Biochemist: A phenylalanine on a strand of this bacterial toxin lies among the heavy-chain loops of an antibody Fv, and I want to know what the site around it asks of a binder.

The target is: MKNFKWDEEKNKLLKKERGVSFEEILNSTFWGAEKHKTRKNQIVLLFEHEKYVWVVPCVVDDKFIFLKTMFPSRKYTKMLKSKEGAK

The starting Fv is: VH: QVQLVQSGAEVKKPGSSVKVSCKASGGTFSIELFSWVRQAPGQGLEYLGWIFPLIDSQKYNEKFKGRVTITADKSTSTAYMELSSLRSEDTAVYYCARSDNSVKLLTPGLSYWGQGTMVTVSS VL: DVVMTQSPLSLPVTLGQPASISCRSSQSSKRKIFRSFSYWFQQRPGQSPRRLIYKNSNRDSGVPDRFSGSGSGTDFTLKISRVEAEDVGVYYCMQAFALLATFGQGTKLEIK

The predicted pose of the binder on its target:
Amino acid sequence: MKNFKWDEEKNKLLKKERGVSFEEILNSTFWGAEKHKTRKNQIVLLFEHEKYVWVVPCVVDDKFIFLKTMFPSRKYTKMLKSKEGAK
Amino acid sequence: QVQLVQSGAEVKKPGSSVKVSCKASGGTFSIELFSWVRQAPGQGLEYLGWIFPLIDSQKYNEKFKGRVTITADKSTSTAYMELSSLRSEDTAVYYCARSDNSVKLLTPGLSYWGQGTMVTVSS
Amino acid sequence: DVVMTQSPLSLPVTLGQPASISCRSSQSSKRKIFRSFSYWFQQRPGQSPRRLIYKNSNRDSGVPDRFSGSGSGTDFTLKISRVEAEDVGVYYCMQAFALLATFGQGTKLEIK
């Protein structure tokens, strides 16, 4: 099992300022991922949470996934809304 | 360099389960999507679902919901597909395939395919 | 519910002549189909499928230049400019994006 890590002070700030913690986003629906073209240890995770797509930049090593931050994406949220009727 | 090697053919009774393995070499296993596709004799390709091993996330074709389980073992770079409550209609060749590395957003683009695993369900 | 429809389902072709296969994706609702990419696969008799075209029009490495893909949105075409004996097989279109993939029914190409 891959272990997720983050800065807990950052996590508390994100919960206070953006209304979502890393725990909450990891329990949300995985929506996709973006690979870094050249840096294999960097990946962006995309989660659907409460009708928005959230972007979670990560650094990955052999044992851990470090979650750097998270923010909602207007681009991907538009894509999510366009698909709801297509089911 | 990139290879997907699947487990051997299986003969199963109706009502049982089958688990097919797919060993990946080359590339970076944890950050790719691994898909499963089947083909009944004389029929077309049918998509079953995918796994993203990095976060152990899966998505299944609704047709197979409740019968298909897709898993991965990162330590052995191996993906698995288990199909339960087997019926004669599940007789097919089962393929694993890798994601499309040509796009930034991960998609099930099926850039490389395993050799296939024949699963025969007969009484 | 996305449905991929190929035409024709059977395609007898004279050696050296062009061949064209069409694929259309649909939605089961009024919403526009989510922007996605089409892919084309070849399955020669007795073999695993092999990808020919990715992202609508890009040929995979090792695919002869007589194969070309075109189209966007919901309508896609695979063309073979001059059919050769080794092209016999079944061709599948597929639409894929972050959610799931869906195949067309397949087009059996035969030399007549």

Structural biologist: Every structure and outcome we discuss is a computed prediction, not a measurement. Numbering runs sequentially along each chain, without an antibody scheme. Your residue is target Phe30, initially touched by heavy-chain Trp50, Phe52, Ile55 and Ser57.

Biochemist: What happens in the first round, with heavy-chain I55R + light-chain F34Y?

Structural biologist: The calculation strongly disfavors it. Ile55 in CDR-H2 rests on target Phe4 and Phe30, and Phe34 in CDR-L1 on target Met79 and Lys83. The variant cannot be placed reliably. Burying a charge among aromatic rings is a plausible cause, though either substitution could contribute.

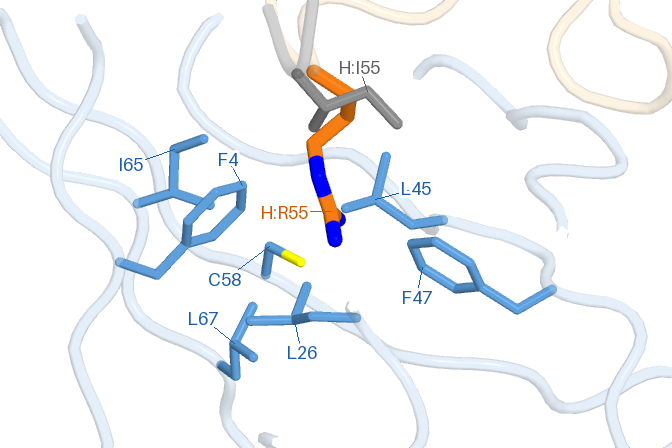
Heavy-chain I55R is overlaid on the earlier pose, old side chain gray and new orange, with target residues including Phe4, Leu45 and Phe47 in blue. Each close-up shows one of several predicted models, with close polar atoms joined by dashes; the text follows the consensus of the predictions, so the two can differ.

Biochemist: And heavy-chain L106Y + light-chain S29T?

Structural biologist: Inferior by the score. In CDR-H3, tyrosine keeps leucine's backbone hydrogen bond to target Ala33 and its packing against Ala33 and Lys35. Position 29 in CDR-L1 has no consistent contact either way, so the contacts leave this unexplained.

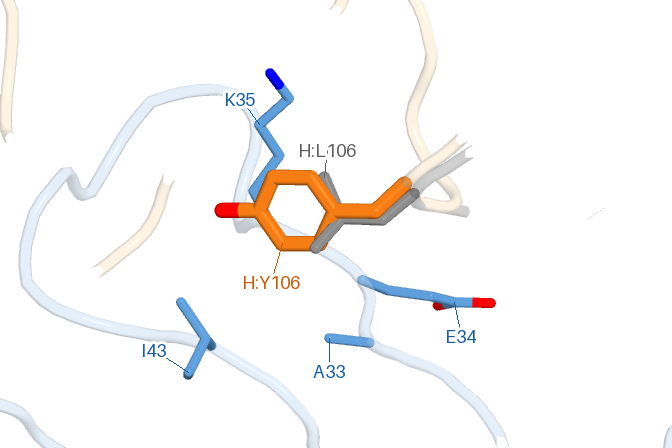
Heavy-chain L106Y appears beside target Ala33, Glu34, Lys35 and Ile43.

Biochemist: How about heavy-chain L54N + light-chain L99E?

Structural biologist: That pair is far inferior by the score, with no dependable pose. Leu54 in CDR-H2 covers target Ile43, Val60 and Ile65, a hydrophobic patch that probably suits polar asparagine poorly. Leu99 in CDR-L3 has no stable contact to lose, although the added charge may matter.

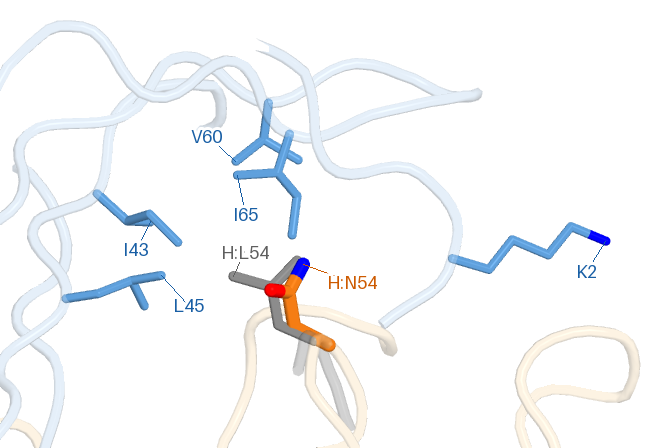
Heavy-chain L54N is shown with target Ile43, Val60 and Ile65.

Biochemist: What does heavy-chain L105S + light-chain R31L do?

Structural biologist: It is heavily disfavored by the calculation, and its placement is uncertain. Leu105 in CDR-H3 leans on Tyr76 in a target helix, and serine may be too small and polar to replace it. Arg31 in CDR-L1 has no regular partner in the starting complex.

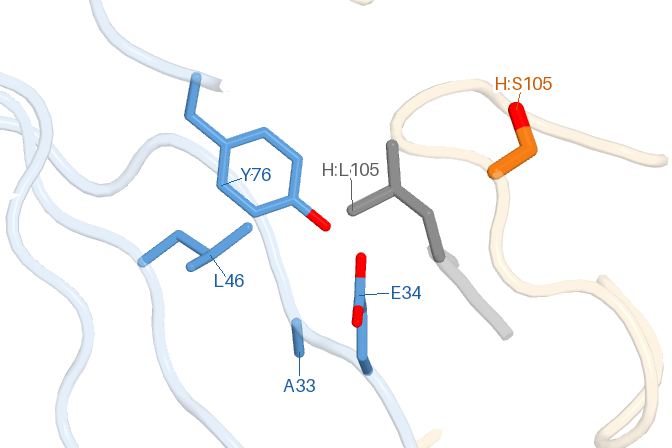
Target Glu34, Leu46 and Tyr76 are drawn around heavy-chain L105S.

Biochemist: And light-chain S29L + L99A?

Structural biologist: By the score, it is inferior. Position 29 still has no settled contact, while Ala99 just grazes target Lys83. Heavy-chain Leu105 gains packing on target Glu34, and light-chain Ile33 on target Met79, so the contacts offer no clear reason.

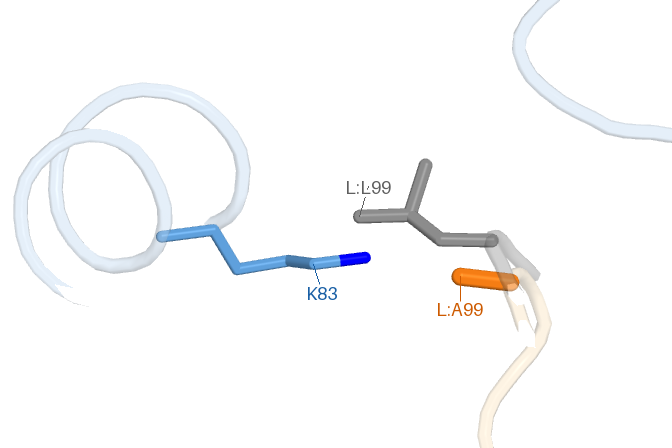
Light-chain L99A appears with target Lys83.

Biochemist: What about heavy-chain N101L + light-chain S29N?

Structural biologist: Strongly disfavored by the calculation. Position 101 in CDR-H3 trades a hydrogen bond to target Lys35 for packing on Ala33 and Lys35, while light-chain 29 stays unengaged. The Fv moves, and heavy-chain Lys104 loses its salt bridge to target Glu34 and backbone bond to Lys35. New contacts, including a salt bridge from heavy-chain Asp100 to target Lys35, apparently fail to compensate.

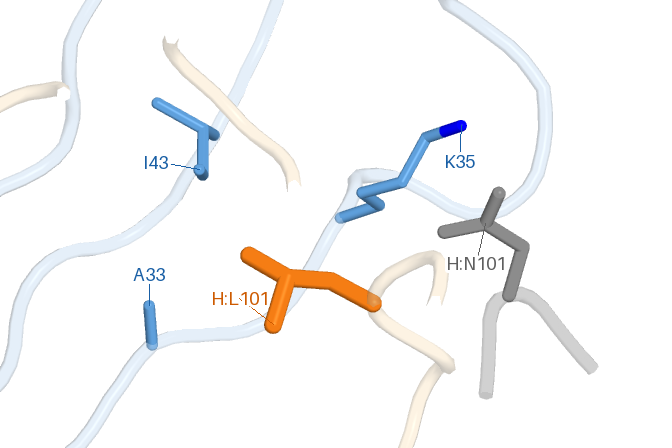
Heavy-chain N101L is shown near target Ala33 and Lys35, with the old binder overlaid on the new pose.

Biochemist: How does heavy-chain I55A + L106M fare?

Structural biologist: It is far inferior by the score, and no trustworthy pose emerges. Alanine probably cannot fill the space against target Phe4 and Phe30, and flexible methionine may support the backbone pairing with target Ala33 less well. I cannot separate those effects.

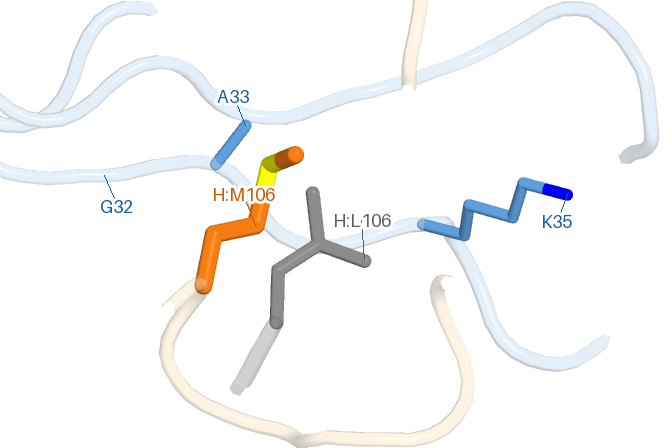
Heavy-chain L106M is drawn with target Gly32, Ala33 and Lys35.

Biochemist: And heavy-chain L33F + D56I?

Structural biologist: The calculation favors it, so it replaces the start as the working design. Neither original residue has a steady contact. Now Phe33 in CDR-H1 reaches target Phe30, and Ile56 in CDR-H2 meets target Met1. The hydrogen bond between heavy-chain Asn101 and target Lys35 also switches to involve backbone. Extra nonpolar packing plausibly helps, but the credit belongs to the pair.

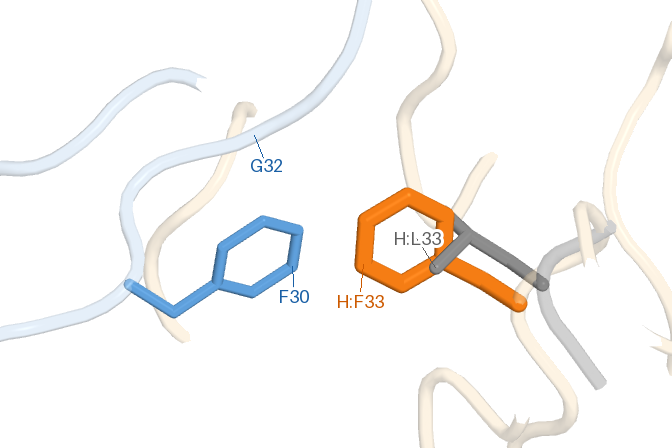
Heavy-chain L33F appears beside target Phe30 and Gly32.

Biochemist: From there, what about heavy-chain S57K + K104S?

Structural biologist: Inferior to the working design by the score. Position 57 in CDR-H2 stays against target Phe30, but Ser104 gives up lysine's packing on target Glu34 and backbone bond to Lys35. The pose changes, and heavy-chain Leu106 loses its backbone bond to target Ala33. The long lysine may help align CDR-H3 with that strand.

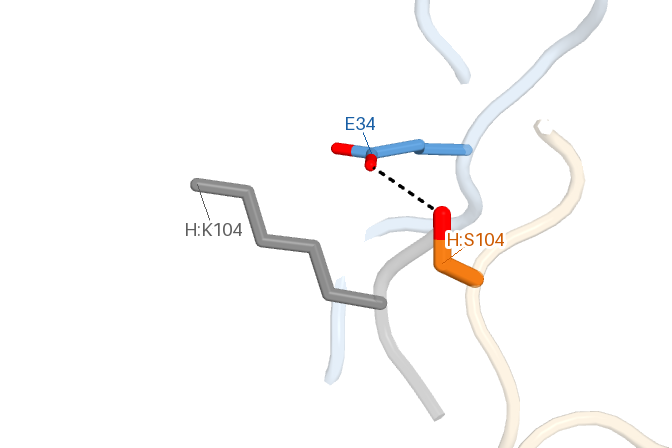
Heavy-chain K104S is shown with target Glu34, the old binder superposed on the new pose.

Biochemist: What comes of heavy-chain F52Y + light-chain A98E?

Structural biologist: The calculation disfavors it. Tyr52 in CDR-H2 retains the packing on target Phe30 and Ala33, whereas Glu98 in CDR-L3 loses alanine's contact with target Trp31. The Fv shifts, and heavy-chain Asn101 releases target Lys35. A carboxylate may suit the tryptophan surface poorly, though the new hydroxyl could also cost something.

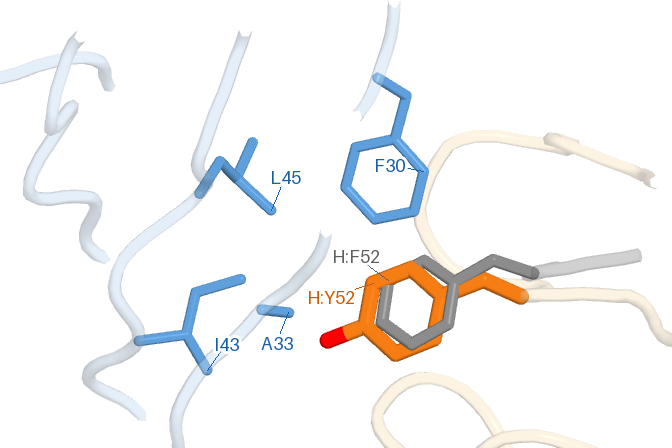
Target Phe30, Ala33, Ile43 and Leu45 are drawn around heavy-chain F52Y.

Biochemist: And heavy-chain K104D + light-chain F34G?

Structural biologist: Far inferior by the score. Asp104 loses lysine's contacts and puts a negative charge near target Glu34. Glycine removes the ring that, in the working design, lies against target Trp31, Met79 and Leu80. As the pose moves, heavy-chain Leu54 leaves target Ile43 and Val60. Repulsion and lost packing probably both count.

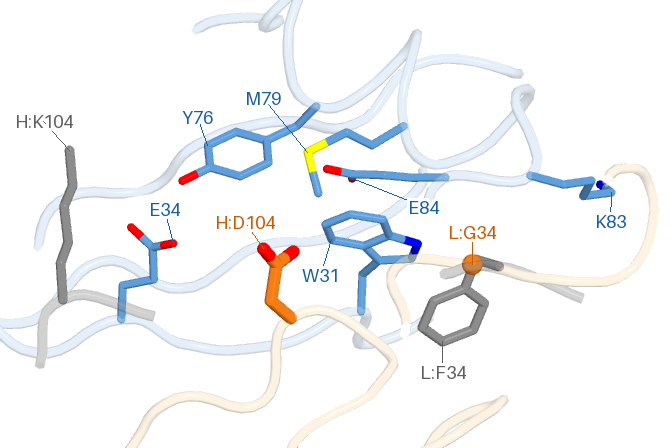
Light-chain F34G and heavy-chain K104D appear with target Trp31, Glu34 and Met79, the old binder overlaid on the new pose.

Biochemist: How about heavy-chain F52I + light-chain F34M?

Structural biologist: The calculation sharply disfavors it and finds no reliable pose. Both replacements are hydrophobic, but the flat rings facing target Phe30 and Trp31 are gone. I infer that shape matters at one or both positions.

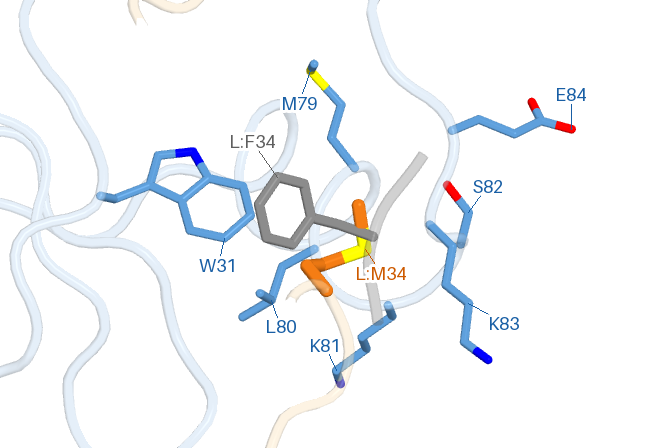
Light-chain F34M is shown with target Trp31, Met79 and Leu80.

Biochemist: What does heavy-chain S57K + light-chain K32S do?

Structural biologist: It is superior by the score and becomes the working design. Lys57 keeps its contact with target Phe30 and reaches the backbone of target Leu26 with a hydrogen bond. In CDR-L1, Lys32 only brushes target Lys51, Leu80, Lys81 and Glu84, whereas serine hydrogen-bonds to target Glu48. The pose adjusts, shedding some packing on target Tyr76 and Met79. Since S57K also appears in the disfavored round with K104S, that earlier loss more likely reflects K104S.

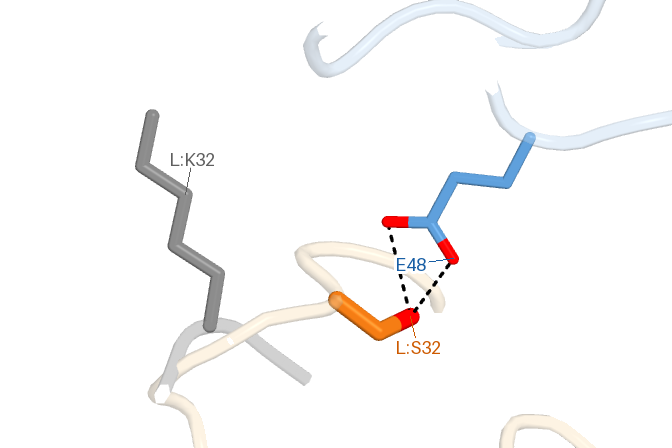
Light-chain K32S is drawn with target Glu48, the old binder superposed on the new pose.

Biochemist: And heavy-chain I56D + S102G?

Structural biologist: Favored by the calculation, so both carry forward. Position 56, by now without a stable contact, returns to aspartate. Position 102 in CDR-H3 only skims target Lys35 before and after, while light-chain Ser32 gains packing on target Trp31. Glycine might ease the loop's conformation, but the local contacts explain little.

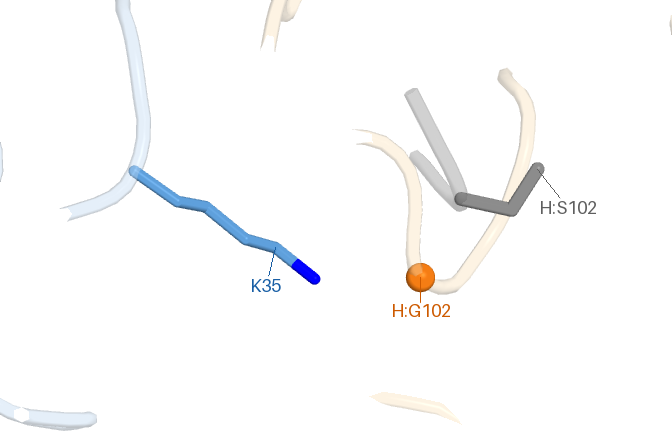
Heavy-chain S102G appears near target Lys35.

Biochemist: What about heavy-chain I31Y + I55W?

Structural biologist: By the score, it is far inferior. Tyr31 in CDR-H1 keeps target Ile43 and adds Lys35, while Trp55 keeps target Phe4 and Phe30 and exchanges Leu45 for Phe47. But the Fv is displaced, and heavy-chain Lys57 and Lys104 lose their hydrogen bonds to the target backbone. The larger rings seem to disturb the wider fit.

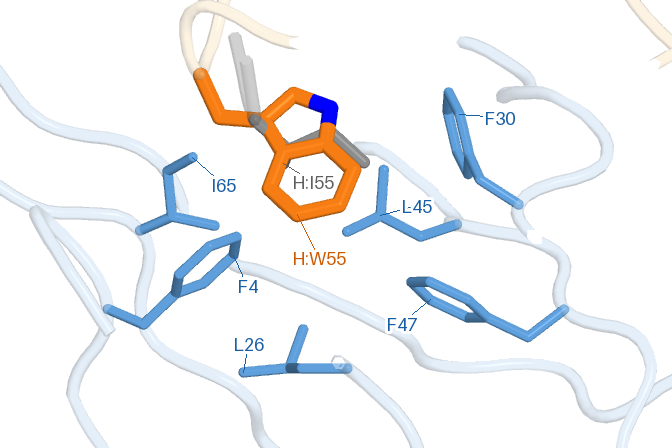
Heavy-chain I55W is shown among target Phe4, Phe30, Leu45 and Phe47.

Biochemist: How does light-chain S29T + I33W fare?

Structural biologist: The calculation strongly disfavors it. In the working design, Ile33 of CDR-L1 nestles among target Trp31, Leu46, Val53, Tyr76 and Leu80. Tryptophan touches target Ser82 instead, suggesting it is too big for that pocket. Thr29 loses serine's contact with target Lys83, and light-chain Arg31 loses its salt bridge to target Glu48.

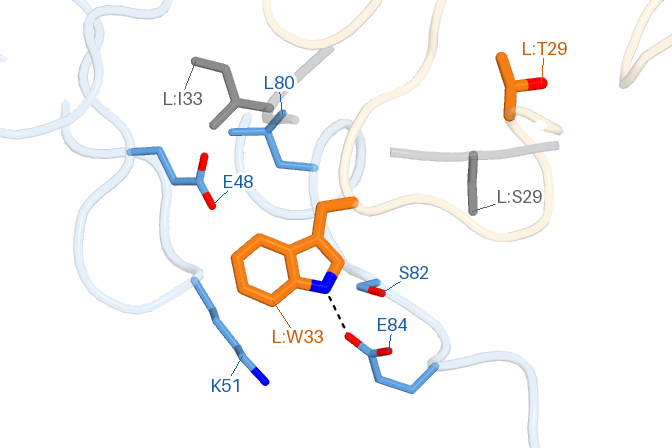
Light-chain S29T + I33W appears with target Glu48, Leu80 and Ser82, the old binder overlaid on the new pose.

Biochemist: And heavy-chain L105I + light-chain S28D?

Structural biologist: That round is far inferior by the score. Leu105 loses glancing contacts with target Ala33, Glu34 and Tyr76, as does position 28 in CDR-L1 with target Glu84. The pose shifts, taking light-chain Arg31 off target Glu48 and Leu80, and light-chain Ser32 off target Trp31. Aspartate may repel target Glu84, or isoleucine's branching may distort CDR-H3.

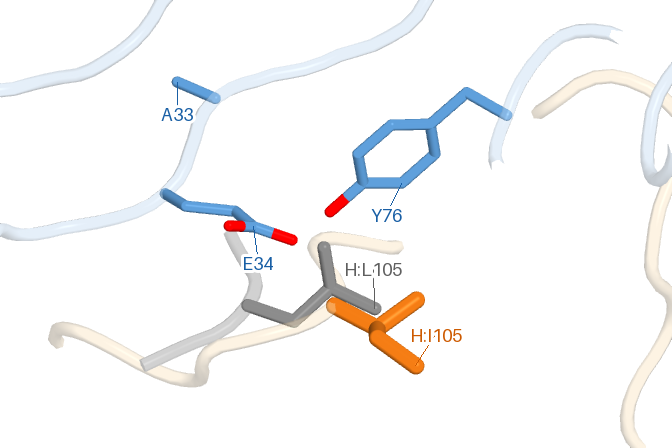
Heavy-chain L105I is drawn with target Ala33, Glu34 and Tyr76.

Biochemist: Which design is best overall?

Structural biologist: The one carrying heavy-chain L33F + S57K + S102G and light-chain K32S. It is far superior to the start by the score, and its interface is confidently predicted.

Its sequence is: VH: QVQLVQSGAEVKKPGSSVKVSCKASGGTFSIEFFSWVRQAPGQGLEYLGWIFPLIDKQKYNEKFKGRVTITADKSTSTAYMELSSLRSEDTAVYYCARSDNGVKLLTPGLSYWGQGTMVTVSS VL: DVVMTQSPLSLPVTLGQPASISCRSSQSSKRSIFRSFSYWFQQRPGQSPRRLIYKNSNRDSGVPDRFSGSGSGTDFTLKISRVEAEDVGVYYCMQAFALLATFGQGTKLEIK

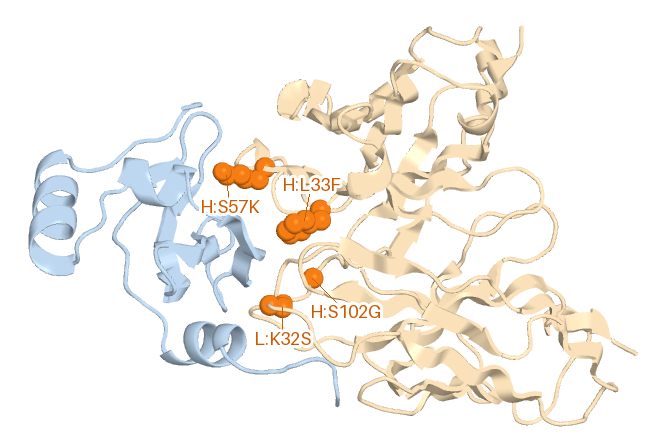
The whole final complex shows the target in pale blue and the binder in pale orange, with side chains that differ from the start as orange spheres.

Biochemist: So what does this target want from a binder?

Structural biologist: The predictions favor closely fitted nonpolar packing around target Phe30 and Trp31. Heavy-chain aromatics at 33, 50 and 52 surround the phenylalanine, while aliphatic heavy-chain Ile31, Leu54 and Ile55 cover the neighboring hydrophobic surface. At the tryptophan, they favor light-chain isoleucine at 33, phenylalanine at 34 and small residues at 32 and 98.

They also favor polar anchors: backbone bonds from heavy-chain Lys104 and Leu106 to target Lys35 and Ala33, heavy-chain Lys57 reaching the backbone of target Leu26, and light-chain Arg31 pairing with target Glu48.

Because the substitutions come in pairs, individual blame remains an inference. Still, the predictions argue against polar or charged residues at heavy-chain 54 and 55, much smaller or larger ones at heavy-chain 55, a bulky ring at light-chain 33, an acid beside target Glu34, and any new contact gained at the expense of CDR-H3's backbone pairing.